A nanobody against PqqD, mutation by mutation

The target is coenzyme PQQ synthesis protein D (PqqD) from Pseudonocardiaceae, a small protein involved in making the redox cofactor PQQ. The binder is a nanobody, a single antibody domain that reaches its target mainly through three loops, CDR1, CDR2 and CDR3. Every effect on binding described here was computed, not measured, and the structures are models too.

Target sequence: MSTEQATRIAVGPIRAVNENEYVATVDGGEHRVLLPHWLLAKLVAREYCQDELDGPRAVEAAVRALVEVHPGRPLPDVIEVDRLVRAEHDYLDHLASRLCRH

Starting binder: QVQLQESGGGLEQAGDSLRLSCAASGLTSSIVLAGWFRQAPGKEREFVAYINVSGGRTYYTNSVKGRFTISRDNAKNTVYLQMNSLKPEDTAVYYCARDGTGYRSGSFPGFDYWGQGTQVTVSS

Here is the predicted structure of the unmutated complex.
Amino acid sequence: MSTEQATRIAVGPIRAVNENEYVATVDGGEHRVLLPHWLLAKLVAREYCQDELDGPRAVEAAVRALVEVHPGRPLPDVIEVDRLVRAEHDYLDHLASRLCRH
Amino acid sequence: QVQLQESGGGLEQAGDSLRLSCAASGLTSSIVLAGWFRQAPGKEREFVAYINVSGGRTYYTNSVKGRFTISRDNAKNTVYLQMNSLKPEDTAVYYCARDGTGYRSGSFPGFDYWGQGTQVTVSS
């Protein structure tokens, strides 16, 4: 069920505030997504299937991964990706899997 | 246990070049990612460049793209940062970092091993 919920949500548009912060529209609501550039680069550099850094793609993956690990919970107003990666091992696995989807 | 030692820092003028080295010793066979970070006084430590061990793929923070090049010599367990077109804004202590397991939360920003740092000072 969590994968189905993560697939059904509408993610976008996504805009960069700066290289470390984005605003994502999710099912019509705006959320701030804190995705530090060092973390994005680290995720991509560790043998992921991407050649270039793609912030908006990573933000979409980060949002969908959160829905997968916390199904049925409302998304927070502020999504702190580095805190999620550090605190929740399941989250990292879901995020990495979505970054490598083609 | 891995130990990292940076070298090559110094005082330069704007527009000059400098090459930093980071030699690793100890049990290095599990290293996946190597990187450079820098910290200016009163600021947070920031990402500069990464290099993936196996593929040699490189990634840079935006402010150094086109000016800095990270490289490695696997036979010497050494990683380099070639810094060209130096600017006063590049003034910082530069740290090398190595990571075997990846996403550990213990060390900011999530690297297992860190050097002691080498000072780079760029005057205008």
């Amino acid at each position: 069920m969590s994968t189905e919920q993560a697939t059904r949500i509408a993610v976008g548009p996504i805009r960069a505030v700066n290289e470390n912060e984005y605003v994502a529209t999710v099912d019509g609501g705006e959320h701030r997504v804190l995705l530090p550039h060092w973390l994005l680069a680290k995720l991509v550099a560790r043998e992921y299937c991407q050649d270039e850094l793609d912030g908006p793609r990573a933000v979409e993956a980060a949002v969908r991964a959160l829905v997968e690990v916390h199904p049925g919970r409302p998304l927070p107003d502020v999504i702190e990706v580095d805190r999620l990666v550090r605190a929740e091992h399941d989250y990292l696995d879901h995020l990495a899997s979505r970054l490598c989807r083609h | 246990q891995v130990q990292l030692q940076e070298s090559g820092g110094g005082l330069e003028q704007a527009g000059d070049s400098l090459r930093l080295s980071c030699a690793a010793s100890g049990l290095t066979s599990s290293i996946v990612l190597a990187g450079w970070f820098r910290q200016a006084p009163g600021k947070e430590r920031e990402f500069v460049a990464y290099i993936n061990v196996s593929g040699g793929r490189t990634y840079y923070t935006n402010s150094v793209k086109g000016r800095f090049t990270i490289s490695r010599d696997n036979a010497k367990n050494t990683v380099y940062l070639q810094m060209n077109s130096l600017k006063p804004e590049d003034t910082a202590v530069y740290y090398c970092a190595r990571d075997g397991t990846g996403y550990r939360s213990g060390s900011f920003p999530g690297f297992d091993y860190w050097g002691q740092g080498t000072q780079v000072t760029v005057s205008s």

Residues are numbered sequentially along each chain, not by an antibody scheme. The site posed a mixed chemical problem. Two target helices, one around W38 to E47 and one around D82 to A96, offered greasy patches (W38, L39, V44, A45, V85, L92) broken up by positive charges (K42, R46, R86). Between them in sequence, a loop from Y48 to L53 offered exposed backbone and the acidic pair D51 and E52. A binder had to bury nonpolar surface while also satisfying charges and backbone polar groups.

In the starting model, the binder's CDR2 covered the first helix and the loop. Y50 and Y59 packed there, N52 hydrogen-bonded to the backbone of the target's A45, and R57 paired with D51. In CDR3, D99 formed salt bridges with K42 and R46, and Y103 reached L92.

The first mutant carried Y59R/G102E/S105Q, one mutation in CDR2 and two in CDR3. Think of the set as a large predicted downgrade to binding; the starting design remained the running best. Y59 had packed on the target's V44, A45 and L53, while G102 had only grazed R46 and S105 had touched nothing steadily. The model could not place any of the three new side chains reliably. A charged arginine was probably a poor replacement for an aromatic ring on that nonpolar patch, though the other two mutations may have contributed.

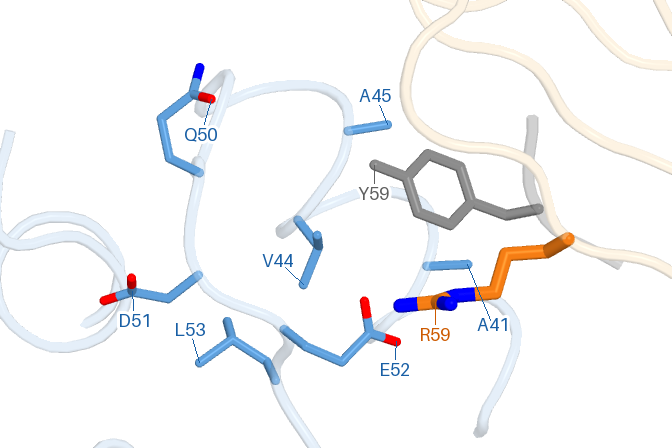
Close-up of Y59R, with the old side chain in gray, the new one in orange and the target's V44, A45, D51, E52 and L53 among the residues in blue. These views use one predicted model apiece and draw its polar contacts as dashes; some don't hold up in repeat predictions, and the text doesn't count them.

The next mutant, D99E/G100S/G102Y, altered three CDR3 positions. Swapping in these mutations left the binder a weaker predicted binder of the target, so it was set aside. E99 kept both salt bridges, to the target's K42 and R46, and also packed on R46. S100, however, lost the hydrogen bond that G100's backbone had made to R46, and Y102 found no steady contact. Elsewhere, N52 lost its hydrogen bond to the backbone of A45. Those lost polar contacts may account for the drop, but the mutations cannot be separated.

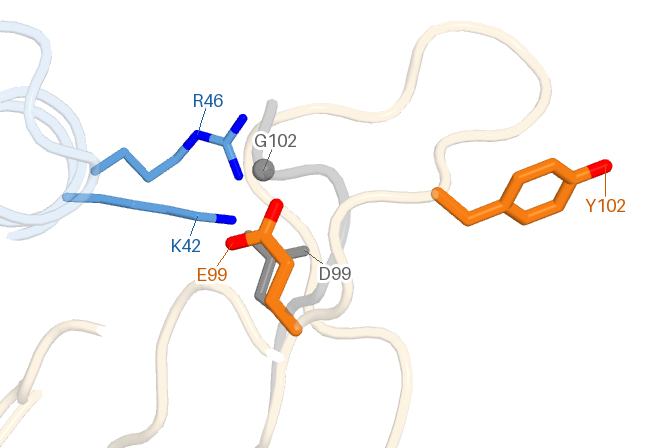
Close-up of D99E and G102Y beside the target's K42 and R46.

Then came G55S/S107T/F111D, one mutation in CDR2 and two in CDR3. Binding of this mutant to the target was predicted to rise, and it became the running best. S55 now packed on the target's Y48, where glycine had made no steady contact, and T107 came lightly against L92. D111 gave up F111's packing on K42. Around them, F108 gained packing on R86 and R104 a salt bridge with E47, while D99 lost its bridge to K42. The new contact at S55 may have helped, but the gain belongs to the set.

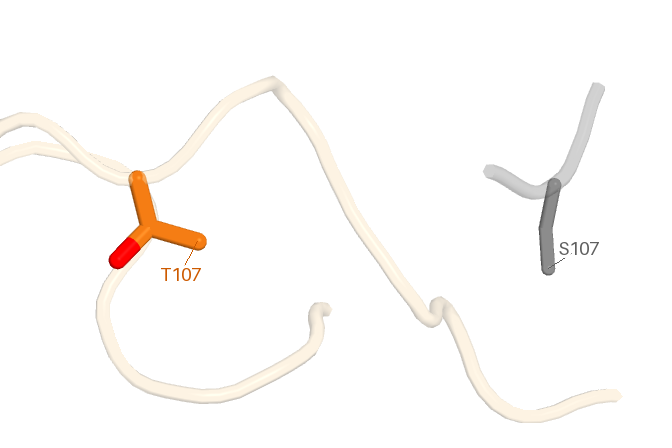
Close-up of S107T, with the old binder laid onto the new pose and no target residue close enough to be drawn.

S30N/V53A/G100P followed, with one mutation in each CDR. Think of the set as a predicted upgrade to binding, and as the new running best. None of the three new side chains touched the target steadily; before them, only G100 had come near it, brushing R46. The changes appeared elsewhere: D99 regained its salt bridge with the target's K42 and F108 packed on L39, while R104 lost salt bridges with E47 and D93. These mixed shifts do not clearly explain the gain.

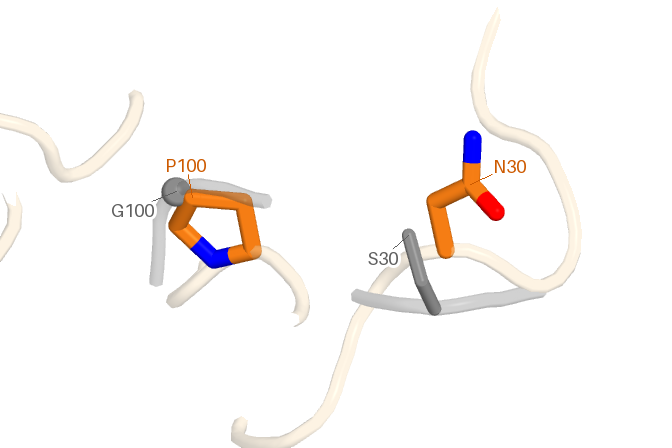
Close-up of S30N and G100P, with no target residue close enough to be drawn.

The next mutant held a single CDR3 mutation, D99T. Swapping it in left the binder a stronger predicted binder of the target, and it was carried forward as the running best. The result is surprising on its face. D99 had packed on the target's K42 and formed a salt bridge with it, whereas T99 only skimmed that lysine, and F108 lost its packing on L39. The listed contacts do not explain the improvement, but they do suggest that this salt bridge was dispensable here.

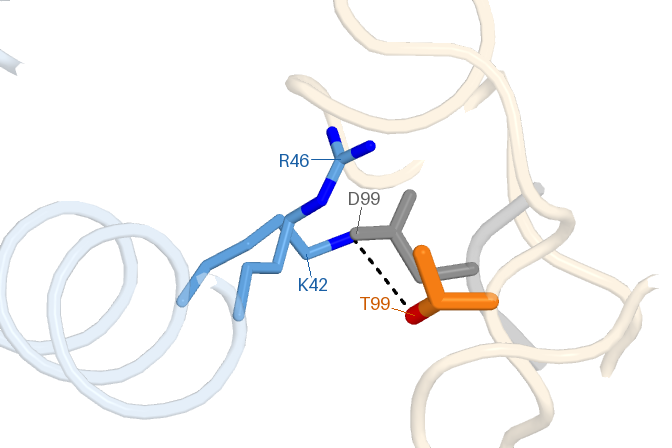
Close-up of D99T beside the target's K42 and R46.

Y59K returned to CDR2, this time alone. Binding of this mutant to the target was predicted to drop sharply, and the running best stood. Y59 had packed on the target's V44, A45, D51, E52 and L53, and its side chain had hydrogen-bonded to the backbone of Q50. K59 packed only on H37, and the whole pose shifted, with L33 moving from R46 towards W38 and A41. Lysine has no aromatic ring, which probably cost it the broad packing that tyrosine supplied.

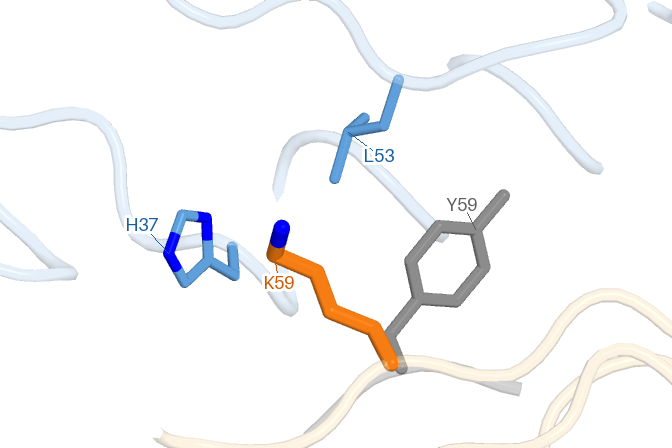
Close-up of Y59K beside the target's H37 and L53, with the old binder laid onto the new pose.

V32Y/Y103N/P109I combined one CDR1 mutation with two in CDR3. Think of the set as a predicted downgrade to binding; it was not kept. Y32 did pack on the target's R46, which V32 had scarcely met. But N103 lost Y103's hydrogen bonds to R46 and L92 and its packing on L92 and A96, and I109 exchanged W38 for V85 and R86. The small, polar asparagine was probably a poor stand-in for tyrosine, though the set does not isolate it.

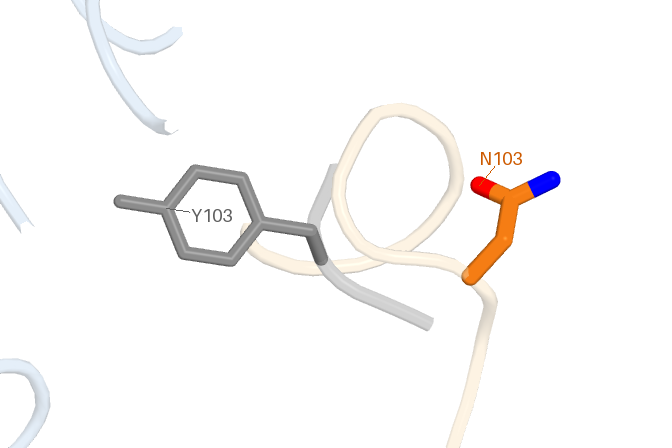
Close-up of Y103N, with the old binder laid onto the new pose and no target residue close enough to be drawn.

N52S was a single CDR2 mutation. Swapping it in left the binder a much weaker predicted binder of the target, so the running best was unchanged. The N52 side chain had hydrogen-bonded to the backbone of the target's A45 and R46 and packed on Y48. S52 kept none of this and hydrogen-bonded to E47 instead. Serine is shorter than asparagine, which probably put those backbone partners out of its reach.

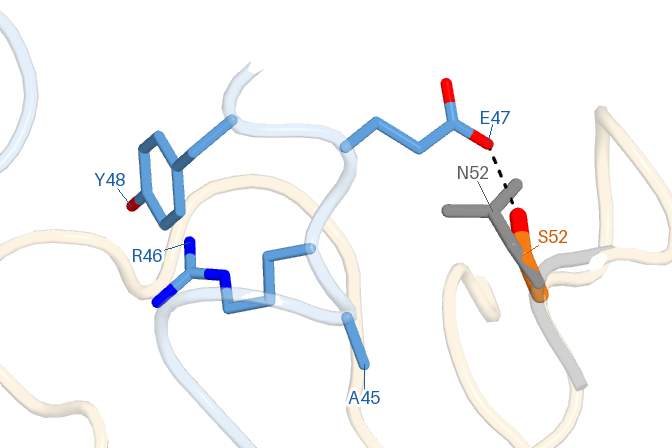
Close-up of N52S beside the target's A45, R46, E47 and Y48.

S55I, also in CDR2, was tried alone. Binding of this mutant to the target was predicted to stay about level, and the running best kept its serine. Both side chains packed on the target's Y48, and no other contact changed. The extra nonpolar bulk of isoleucine apparently brought little further benefit.

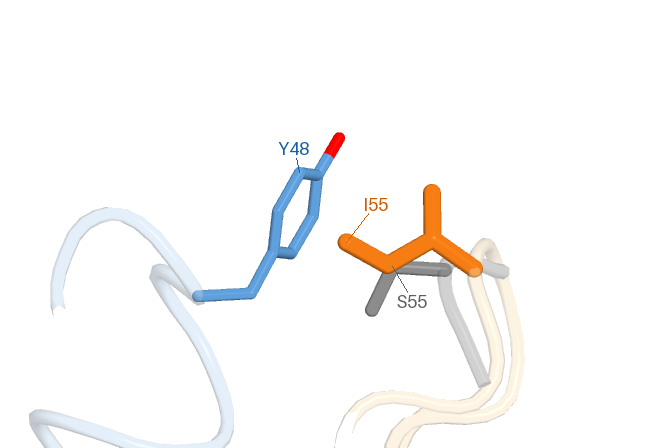
Close-up of S55I beside the target's Y48.

Y103L was a single mutation in CDR3. Think of it as a roughly neutral mutation for predicted binding; it was not adopted. L103 lost the side-chain hydrogen bond to the backbone of the target's L92 but kept its own backbone's hydrogen bond to R46. It packed on R46, L92, D93 and A96, and T107 also came to pack on L92. The added packing may have offset the lost hydrogen bond.

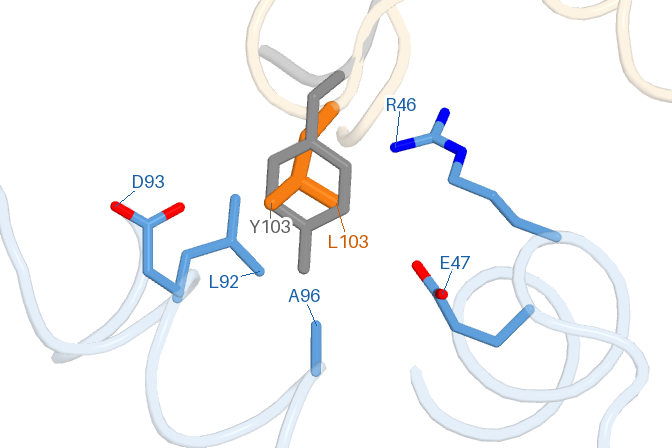
Close-up of Y103L beside the target's R46, E47, L92, D93 and A96.

V32W/R104D/F108Y joined a CDR1 mutation to two in CDR3. Swapping in the set left the binder a weaker predicted binder of the target, and the running best stayed put. W32 packed on the target's R46, but D104 lost R104's packing on H89 and L92 and its hydrogen bond to the backbone of H89. Y108 left W38, V85 and R86 for K42, L43, R46 and L92, and Y103 lost contacts with R46 and L92. The losses around R104 may have outweighed the gains, but the contributions cannot be divided.

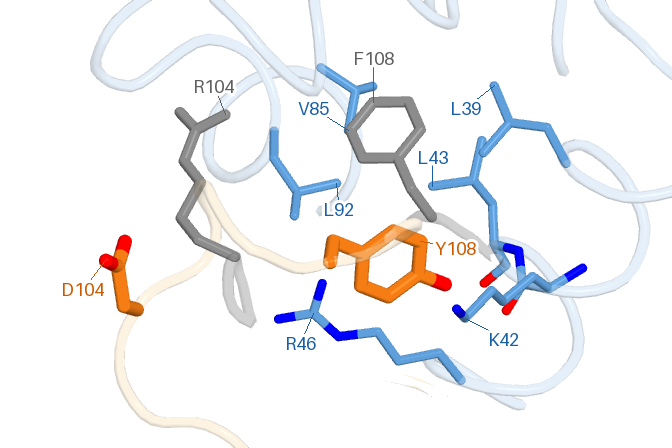
Close-up of R104D and F108Y beside the target's K42, R46, V85 and L92, with the old binder laid onto the new pose.

L33T/Y103W/G106I changed one CDR1 position and two in CDR3. Binding of this mutant to the target was predicted to fall steeply, and it was discarded. L33 had packed on the target's K42, A45 and R46; T33 only brushed A45. W103 packed on R46 and E47 but lost Y103's hydrogen bonds and its hold on L92 and A96. I106 gained packing on four residues yet lost the hydrogen bonds G106's backbone had made to K42 and R46. Threonine's smaller nonpolar surface may have contributed, among several possible causes.

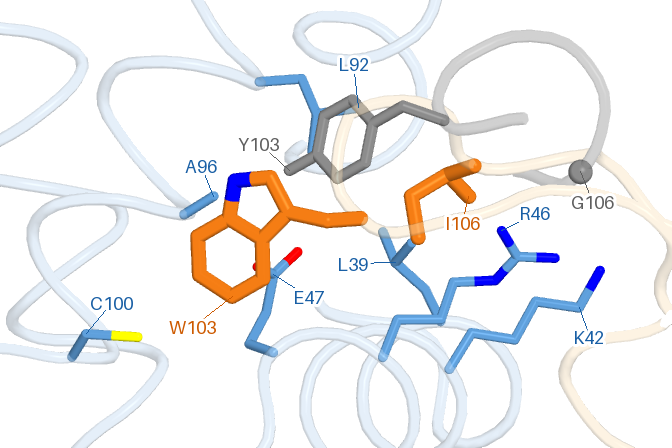
Close-up of Y103W and G106I beside the target's K42, R46, E47, L92 and A96, with the old binder laid onto the new pose.

S55P/R57F/Y103F paired two CDR2 mutations with one in CDR3. Think of the set as a large predicted downgrade to binding, which left the running best in place. P55 still packed on the target's Y48. F57 packed on Y48, C49 and Q50, but lost R57's salt bridge with D51 and its hydrogen bonds to the loop backbone. F103 lost its contacts with L92 and A96. An uncharged phenylalanine could not pair with D51, a likely part of the cost, though not an isolated one.

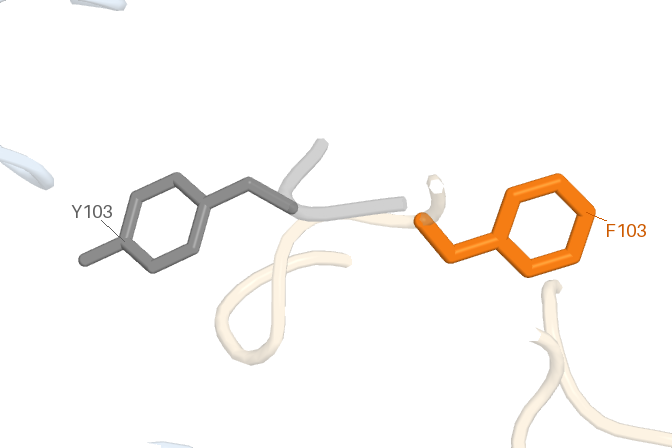
Close-up of Y103F, with the old binder laid onto the new pose and no target residue close enough to be drawn.

N52Q tested a longer side chain at the same CDR2 position as N52S. Swapping it in left the binder a much weaker predicted binder of the target, and N52 was retained. Q52 still packed on the target's Y48 and hydrogen-bonded to the backbone of A45, but it lost the bond to the backbone of R46. Glutamine carries the same amide group as asparagine, so its extra length probably disturbed the fit.

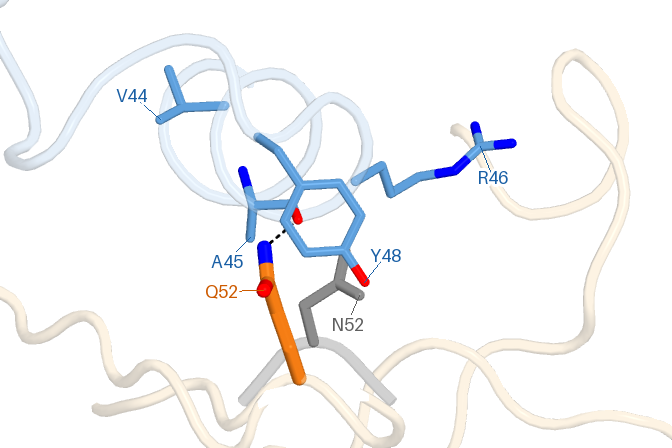
Close-up of N52Q beside the target's V44, A45, R46 and Y48.

Y50F, another single CDR2 mutation, removed only a hydroxyl group. Binding of this mutant to the target was predicted to drop, and the running best held. F50 packed on the target's A41, K42 and A45, just as Y50 had. The contacts therefore do not explain the loss, although the missing polar hydroxyl is the only chemical difference.

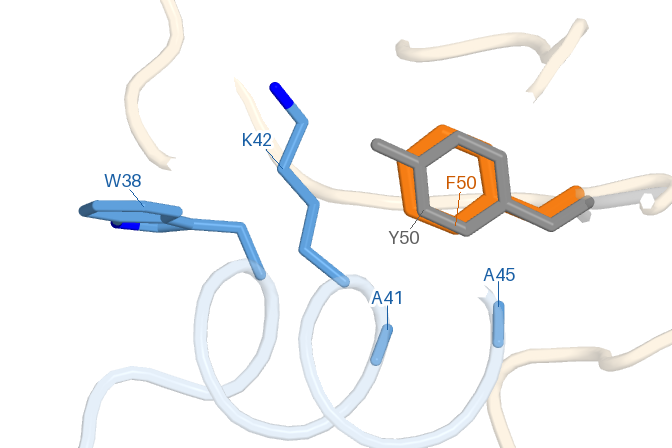
Close-up of Y50F beside the target's W38, A41, K42 and A45.

Y50E/R57L/T107S changed two CDR2 positions and one in CDR3. Think of the set as a large predicted downgrade to binding; it was not carried forward. Y50 had packed on the target's A41, K42 and A45, R57 had bridged D51, and T107 had made only light contacts. None of the replacements could be placed with confidence. Losing the ring at 50 and the positive charge at 57 probably hurt, but the set cannot apportion the blame.

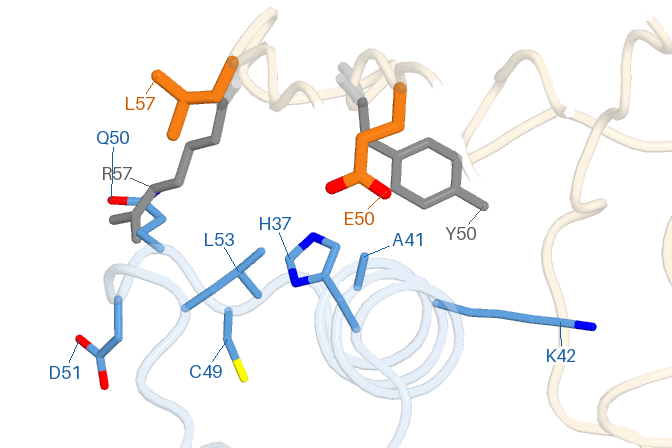
Close-up of Y50E and R57L beside the target's A41, K42, C49, Q50, D51 and L53.

The overall best was therefore the D99T mutant, which also carried S30N, V53A, G55S, G100P, S107T and F111D. It was predicted to bind far better than the starting design, with a confidently modelled interface.

Best design: QVQLQESGGGLEQAGDSLRLSCAASGLTSNIVLAGWFRQAPGKEREFVAYINASSGRTYYTNSVKGRFTISRDNAKNTVYLQMNSLKPEDTAVYYCARTPTGYRSGTFPGDDYWGQGTQVTVSS

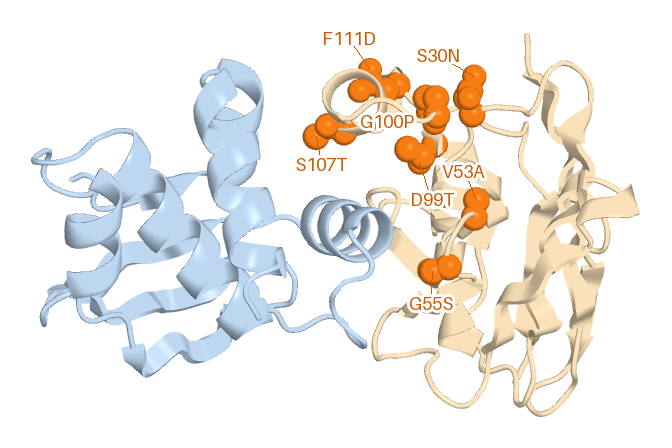
The whole final complex, with the target in pale blue, the binder in pale orange and the side chains that differ from the start as orange spheres.

For this target, the predictions favor a CDR2 that stays largely intact. Position 59 wants tyrosine's aromatic ring over V44, A45 and L53: lysine alone was costly, and arginine failed within a set. Position 52 wants asparagine, since both a shorter and a longer side chain cost a great deal. Position 50 favors tyrosine over phenylalanine, and glutamate fell in a losing set. Position 57 probably wants arginine to pair with D51, though its replacements were never tried alone. Position 55 is more forgiving: serine and isoleucine scored about equally.

CDR3 calls for more caution. Leucine matched tyrosine at 103, while asparagine, tryptophan and phenylalanine appeared only in losing sets. At 99, threonine beat aspartate, so a salt bridge to K42 is not automatically worth keeping. L33 in CDR1, and R104, G106 and F108 in CDR3, make contacts that look worth preserving, but the evidence comes only from combined mutations. Above all, the predictions warn against giving up CDR2's aromatic packing and backbone hydrogen bonds, and against counting contacts as if each were worth the same.